Interviewer: A glutamate on a helix of the target, a bacterial acyl carrier protein, meets both an arginine and a lysine from this antibody Fv.

The target sequence: MTDLEKYTNVFTELFAKSADEVKKLHYQDILEWDSVGHMTLISSLEEAFDIMMETDDIIDFESYEKGIEILKKYGVSFDA

The starting Fv: VH: QVQLQESGPGLVKPSQTLSLTCSFSGFSLSNFKIGVGWIRQPSGKGLEWLAYIRSNDKKYYNPSLKSRLTISKDTSKNQVSLKITSVTAADTAVYFCARKFLHRLDYWGQGTLVTVSS VL: DIQMTQSTSSLSASVGDRVTITCRASQRITFFLAWYQQKPGKAVKLLIYYTSILQSGVPSRFSGSGSGTDYTLTISSLQQEDFATYFCQQRSNYTFTFGQGTKLEIK

This is the structural model for those sequences.
Amino acid sequence: MTDLEKYTNVFTELFAKSADEVKKLHYQDILEWDSVGHMTLISSLEEAFDIMMETDDIIDFESYEKGIEILKKYGVSFDA
Amino acid sequence: QVQLQESGPGLVKPSQTLSLTCSFSGFSLSNFKIGVGWIRQPSGKGLEWLAYIRSNDKKYYNPSLKSRLTISKDTSKNQVSLKITSVTAADTAVYFCARKFLHRLDYWGQGTLVTVSS
Amino acid sequence: DIQMTQSTSSLSASVGDRVTITCRASQRITFFLAWYQQKPGKAVKLLIYYTSILQSGVPSRFSGSGSGTDYTLTISSLQQEDFATYFCQQRSNYTFTFGQGTKLEIK
Repeated sequence: MTDLEKYTNVFTELFAKSADEVKKLHYQDILEWDSVGHMTLISSLEEAFDIMMETDDIIDFESYEKGIEILKKYGVSFDA
Repeated sequence: QVQLQESGPGLVKPSQTLSLTCSFSGFSLSNFKIGVGWIRQPSGKGLEWLAYIRSNDKKYYNPSLKSRLTISKDTSKNQVSLKITSVTAADTAVYFCARKFLHRLDYWGQGTLVTVSS
Repeated sequence: DIQMTQSTSSLSASVGDRVTITCRASQRITFFLAWYQQKPGKAVKLLIYYTSILQSGVPSRFSGSGSGTDYTLTISSLQQEDFATYFCQQRSNYTFTFGQGTKLEIK
């Protein structure tokens, strides 16, 4: 399973949306991505990739696309 | 129902190895969000986290104790074990196991007392 | 390493009082902060996670708040069964760090 597939699967499982839907999501675009959903998403990604995100990066994680850029800082390659 | 239960020797002599087992039911270590951890509490003192193990067999240890700790799991028995080598009186405590769900310890065992007698 | 300090080791209050227990981190932490209740002879119970989210089955008189370095647990109307020791807990560097605990005595 590629890093991109792993990343996408965290979103699709948490939010019960398709891969195409989650790729466009921003924080609060859906009811499930509220403050509780956000912290569940962050902690799920941290466990999936065995990383610990800094506070500023957690706050800045406002979308699926932004999250890809943020996780590159932690060694996630997303190379397919 | 999620349940965890600790078992241990009760009494251990200094310099020996302390072995503890956590038996659990109501969940399995098959989900990456779930782990099992060990926490101890000396009499009249606070809680000290020792280690946890995740479903993917990744292991995390309290840095101050890491050289003395070994955590392992037996998935066929729904058990997690902890060994502490070279024990001293400072290792006398109640030992708890708990389920880790993401970043929290949502279910705990009742604890087992281990006394290190010199 | 991040240290969690509960400056009050013991606190006495009467049934019906509002009680606030504080926890201070040695540096800014994320909002992955939890509160636990320990009663003699009982398993430790998770009360609050993510700073302010009540665990299922926990009475609504419990609430949590805080940010940065300062975090609080509040009991809005103290009940007899709330006699216990309360611990804060945070995670950092793949570890769990607990405060020293605050023993709440009902008087």

What surrounds that glutamate?

Designer: It is target Glu47, numbering sequentially along each chain, as for the antibody residues marked VH or VL. It forms an acidic patch with target Glu46 and Asp50, which VH faces. VL covers the target's more hydrophobic Val36, Met39 and Met52. All structures and shifts in binding here are predictions, not measurements.

Interviewer: What does VL Tyr50 to Leu do, in CDR-L2?

Designer: It is predicted to diminish binding sharply. The tyrosine lies against target Met39 and hydrogen-bonds to Ser43. Leucine has neither ring nor hydroxyl, but this variant cannot be placed reliably on the target, so its contacts are unknown.

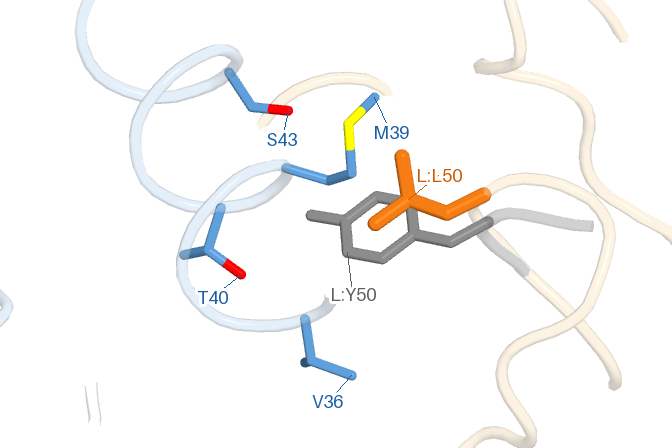
VL Tyr50 (gray) to Leu (orange), with target Val36, Met39, Thr40 and Ser43 in blue. These views use one predicted model apiece and draw its polar contacts as dashes; the discussion ignores those that don't recur across predictions.

Interviewer: And VL Phe32 to Tyr, in CDR-L1?

Designer: That is a better predicted binder and becomes the current lead. The ring stays against target Met39 and Ser43, trading Ile42 for Glu46 and Met52. A new hydrogen bond to Glu46, which the added hydroxyl allows, probably explains the gain.

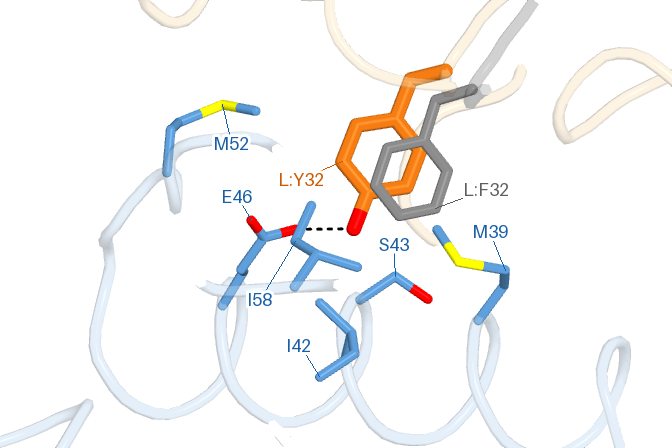
VL Phe32 to Tyr, with target Met39, Ile42, Ser43, Glu46 and Met52.

Interviewer: What about VH Lys33 to His, in CDR-H1?

Designer: The calculation strongly disfavors it. The lysine only grazes target Ser44, and the histidine variant yields no trustworthy model of the complex, so contacts cannot explain the loss.

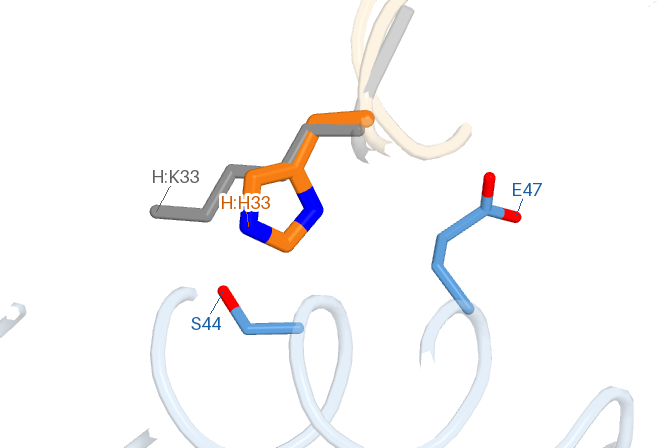
VH Lys33 to His, with target Ser44 and Glu47.

Interviewer: VH Lys100 to Arg, in CDR-H3?

Designer: It gives a poorer predicted binder. Both residues form a salt bridge with target Glu47, but VH His103 loses its contact with that glutamate. The bulkier arginine may crowd its neighbor.

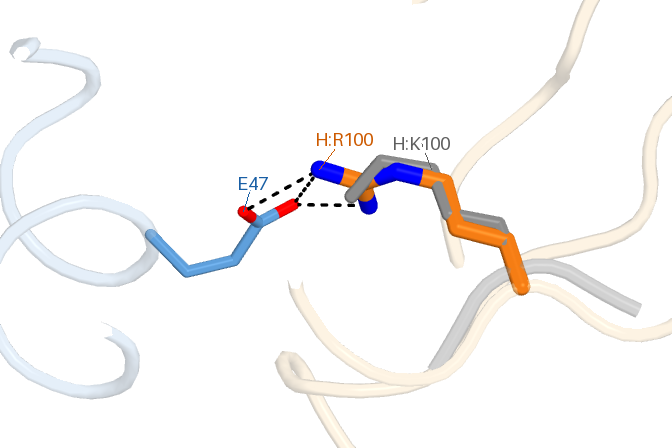
VH Lys100 to Arg, with target Glu47.

Interviewer: How does VL Ile53 to Ala fare, in CDR-L2?

Designer: It is predicted to boost binding, and joins VL Tyr32 in the current lead. Alanine still touches target Val36, while VH Tyr60 loses its hydrogen bond to target Asp50 and VL Tyr94 stops resting against that residue. A small side chain evidently suffices, though these contacts don't explain the gain.

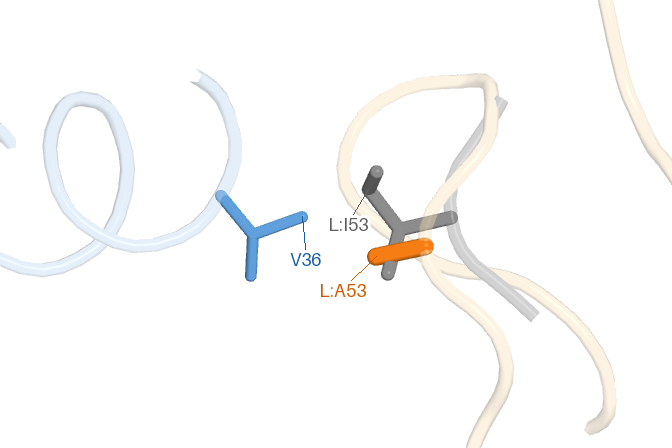
VL Ile53 to Ala, with target Val36.

Interviewer: And VH Arg54 to Lys, in CDR-H2?

Designer: Predicted binding is about level, so arginine stays. Lysine gives up some packing on target Glu47 but keeps the hydrogen bond to its backbone and the salt bridges to Glu47 and Asp50. Nearby, VH His103 and VL Tyr32 gain hydrogen bonds, while VH Leu102 leaves target Glu47. Positive charge seems to be what counts.

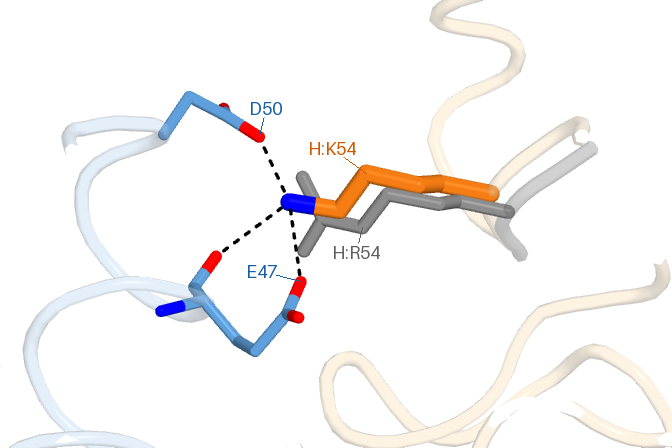
VH Arg54 to Lys, with target Glu47 and Asp50.

Interviewer: What happens with VL Tyr32 to Leu?

Designer: The variant is a far poorer predicted binder. Leucine only brushes target Met39, Ser43 and Met52, and the hydrogen bond to Glu46 disappears. VH Leu102 and VH His103 also slip off target Glu47, suggesting that the ring helps seat the wider interface.

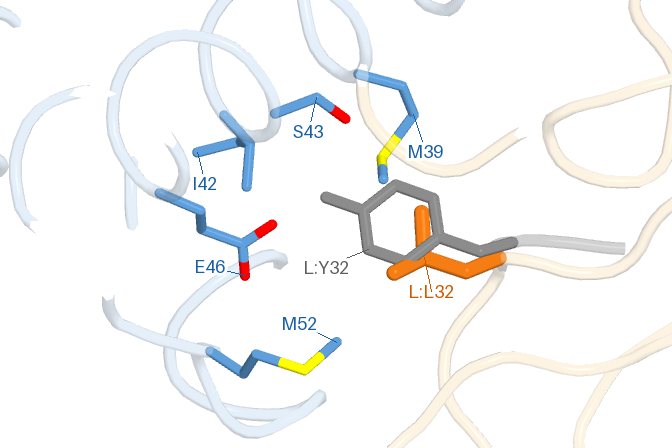
VL Tyr32 to Leu, with target Met39, Ser43, Glu46 and Met52.

Interviewer: VH Leu102 to Asp, in CDR-H3?

Designer: That is heavily disfavored by the calculation. Leucine rests against target Ser43 and Glu47, whereas aspartate hydrogen-bonds to Ser43 and loses Glu47. New hydrogen bonds from VH Lys33 and VH Tyr60 don't compensate, plausibly because a negative charge sits badly beside the acidic patch.

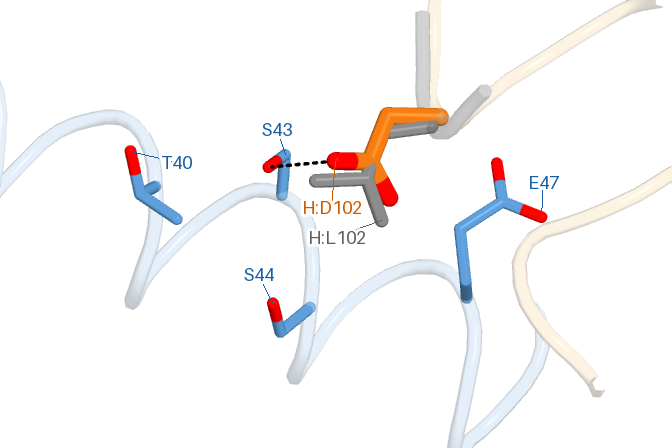
VH Leu102 to Asp, with target Ser43, Ser44 and Glu47.

Interviewer: What about VL Tyr50 to Ile?

Designer: It is predicted to diminish binding. In the current lead, the tyrosine covers target Met39 and Thr40 and hydrogen-bonds to Ser43. Isoleucine keeps only Met39, so hydrophobicity alone appears insufficient here.

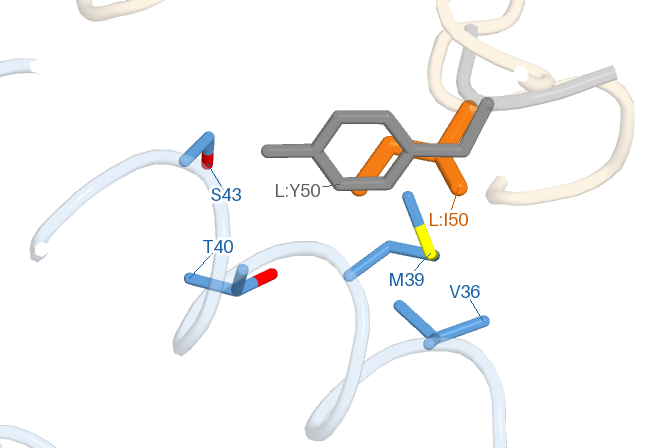
VL Tyr50 to Ile, with target Met39, Thr40 and Ser43.

Interviewer: And VH Phe32 to Leu, in CDR-H1?

Designer: The calculation disfavors it. Phenylalanine spreads over target Ser44, Glu47 and Ala48, while leucine scarcely reaches the latter two. Despite contacts gained elsewhere, this end of the helix seems to prefer a broad ring.

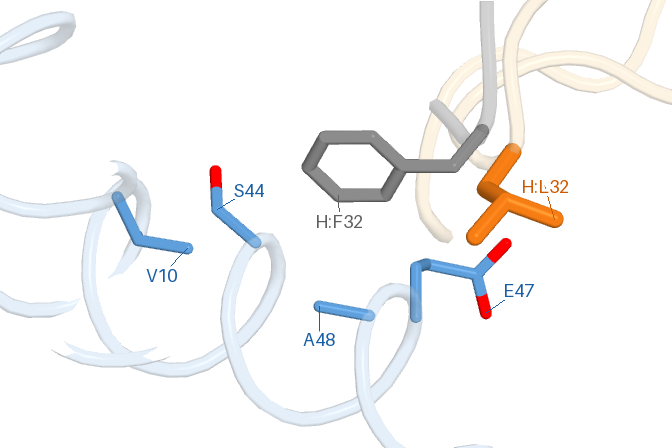
VH Phe32 to Leu, with target Ser44, Glu47 and Ala48.

Interviewer: VL Ser92 to Glu, in CDR-L3?

Designer: Predicted binding hardly moves, and serine stays. The longer glutamate lies against target Met52, which serine only skims, but the extra contact brings no evident benefit.

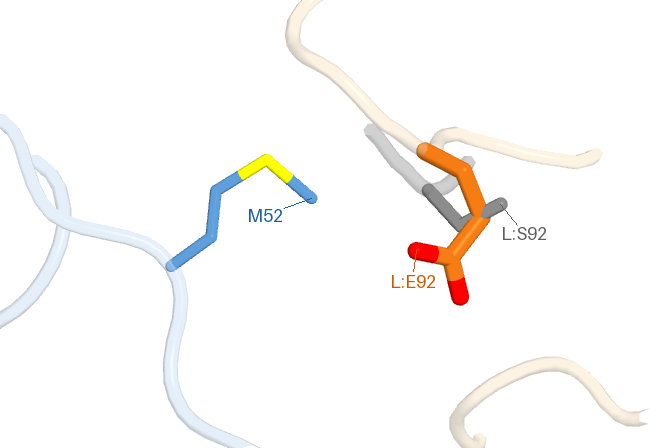
VL Ser92 to Glu, with target Met52.

Interviewer: Next door, what does VL Arg91 to Phe do?

Designer: The calculation favors it, and it enters the current lead. The arginine starts out salt-bridged to target Glu46, but by this stage it only lies against Met52. Phenylalanine keeps that contact, and a nonpolar ring probably suits methionine better than a charged group does.

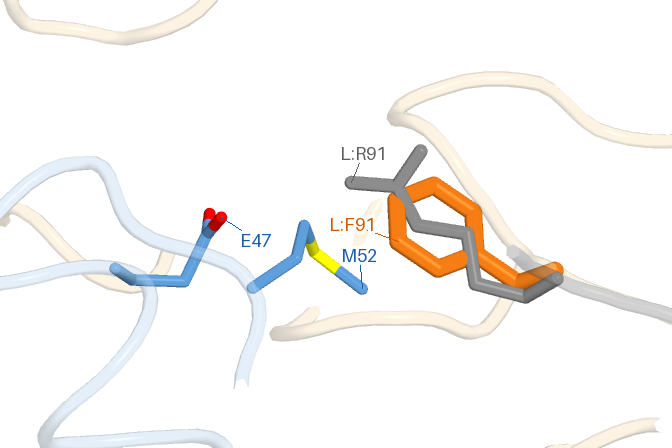
VL Arg91 to Phe, with target Glu47 and Met52.

Interviewer: How about VH Lys33 to Thr?

Designer: The prediction is essentially unchanged, so lysine remains. It grazes target Ser44 and Glu47, and threonine grazes just Glu47. The histidine result is therefore unlikely to reflect a need for lysine's charge.

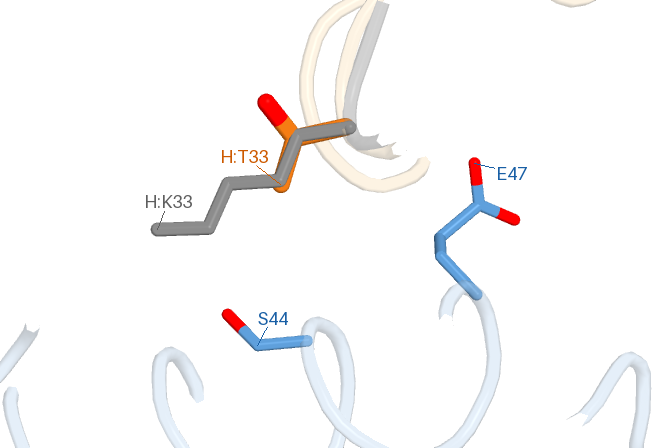
VH Lys33 to Thr, with target Ser44 and Glu47.

Interviewer: VH Lys58 to Arg, in CDR-H2?

Designer: It is a comparable predicted binder and isn't carried forward. Either side chain lies against target Asp50 and forms a salt bridge with it, so either positive group appears to serve.

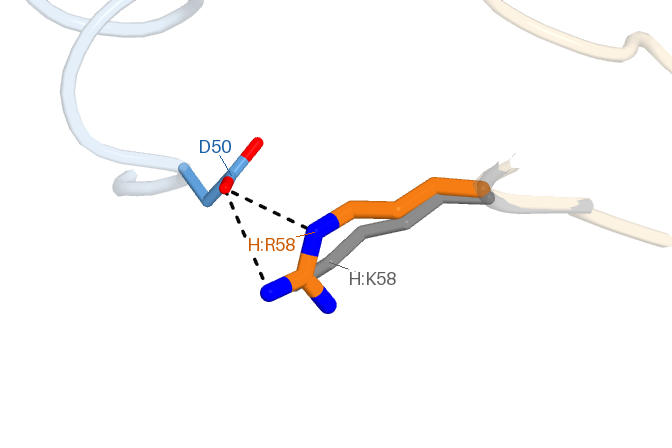
VH Lys58 to Arg, with target Asp50.

Interviewer: And VH Leu102 to Val?

Designer: That is predicted to diminish binding greatly. Leucine now spans target Ser43, Ser44 and Glu47. The shorter valine misses Ser44, and VL Phe31 loses target Ile59. Since both valine and aspartate fare badly, leucine's reach and shape probably matter, beyond its lack of charge.

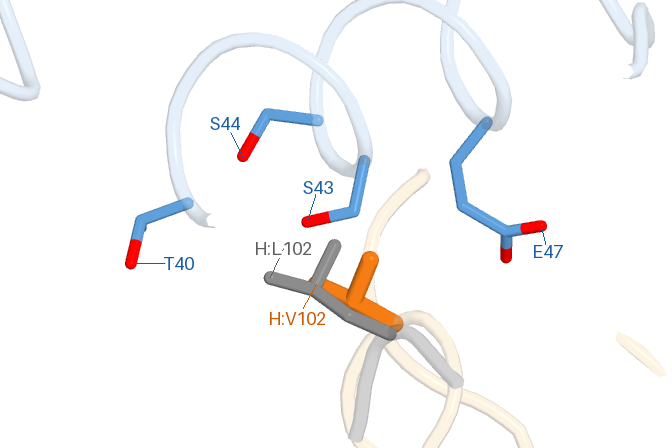
VH Leu102 to Val, with target Ser43, Ser44 and Glu47.

Interviewer: What does VH Arg54 to Lys do with VL Phe91 present?

Designer: The calculation is again indifferent, and arginine stays. Lysine preserves the salt bridges to target Glu47 and Asp50 and the backbone hydrogen bond. Added hydrogen bonds, from VH His103 to target Glu47 and VL Tyr94 to the backbone of target Met52, yield no net gain.

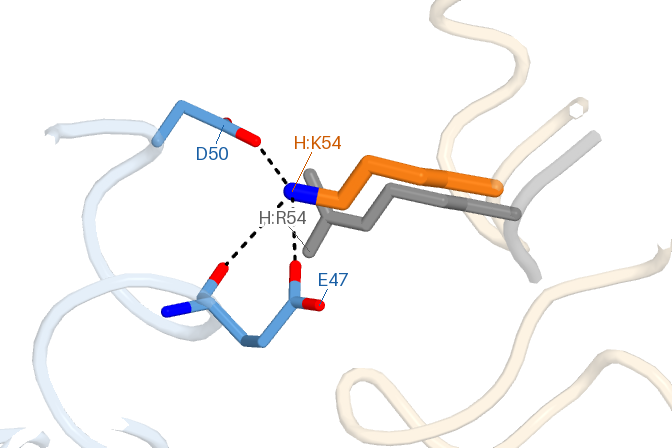
VH Arg54 to Lys, with target Glu47 and Asp50.

Interviewer: VL Tyr94 to Asp, in CDR-L3?

Designer: The result is a poorer predicted binder. Tyrosine reaches a target loop, hydrogen-bonding to the Asp50 backbone and resting on Met52. Aspartate retains only a faint touch on Met52. It is probably too short, and target Asp50 may repel it.

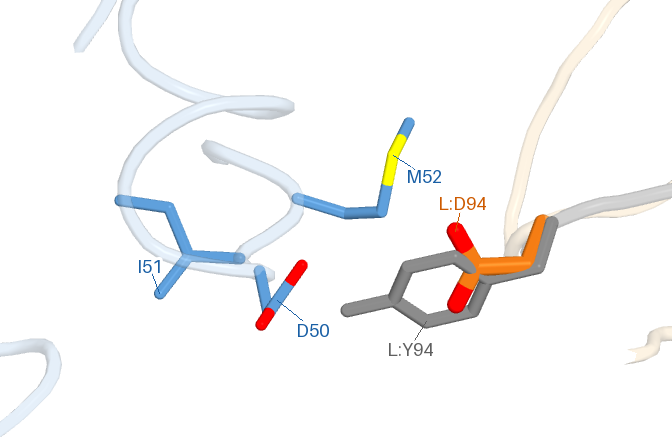
VL Tyr94 to Asp, with target Asp50, Ile51 and Met52.

Interviewer: And VH Asn56 to Ser, in CDR-H2?

Designer: Predicted binding stays much the same, so asparagine remains. It only just reaches target Asp50, and serine makes no lasting contact, which suggests a peripheral position.

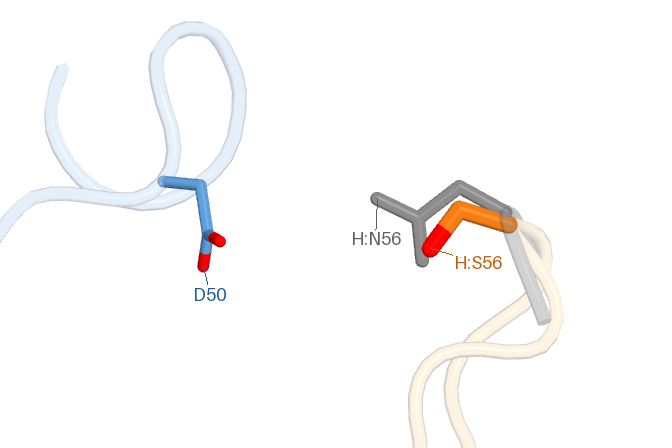
VH Asn56 to Ser, with target Asp50.

Interviewer: Which variant comes out best overall?

Designer: The one combining VL Phe32 to Tyr, VL Ile53 to Ala and VL Arg91 to Phe. It is a far better predicted binder than the start, with a confidently modelled interface.

Its sequence: VH: QVQLQESGPGLVKPSQTLSLTCSFSGFSLSNFKIGVGWIRQPSGKGLEWLAYIRSNDKKYYNPSLKSRLTISKDTSKNQVSLKITSVTAADTAVYFCARKFLHRLDYWGQGTLVTVSS VL: DIQMTQSTSSLSASVGDRVTITCRASQRITFYLAWYQQKPGKAVKLLIYYTSALQSGVPSRFSGSGSGTDYTLTISSLQQEDFATYFCQQFSNYTFTFGQGTKLEIK

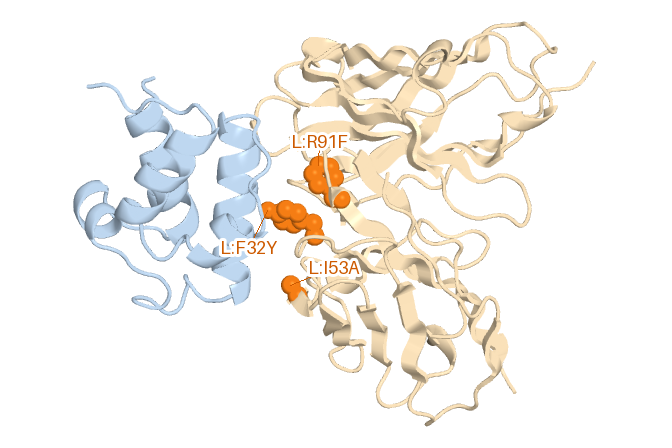
The whole final complex, with the target pale blue, the binder pale orange and side chains that differ from the start as orange spheres.

Interviewer: So what does this target want from a binder?

Designer: The predictions favor aromatic rings along its helix and methionines. VL Tyr32 and VL Tyr50 each combine packing on target Met39 with a hydrogen bond, VL Phe91 and VL Tyr94 meet target Met52, and VH Phe32 covers the helix end.

Opposite target Glu47 and Asp50, they favor keeping positive charge: lysine or arginine at VH positions 54 and 58, and lysine over arginine at VH position 100. They also prefer leucine at VH position 102 and a small alanine at VL position 53.

They disfavor replacing the contacting rings with aliphatic side chains, shortening VH Leu102, putting histidine at VH position 33, and placing aspartate near the acidic patch at VH position 102 or VL position 94.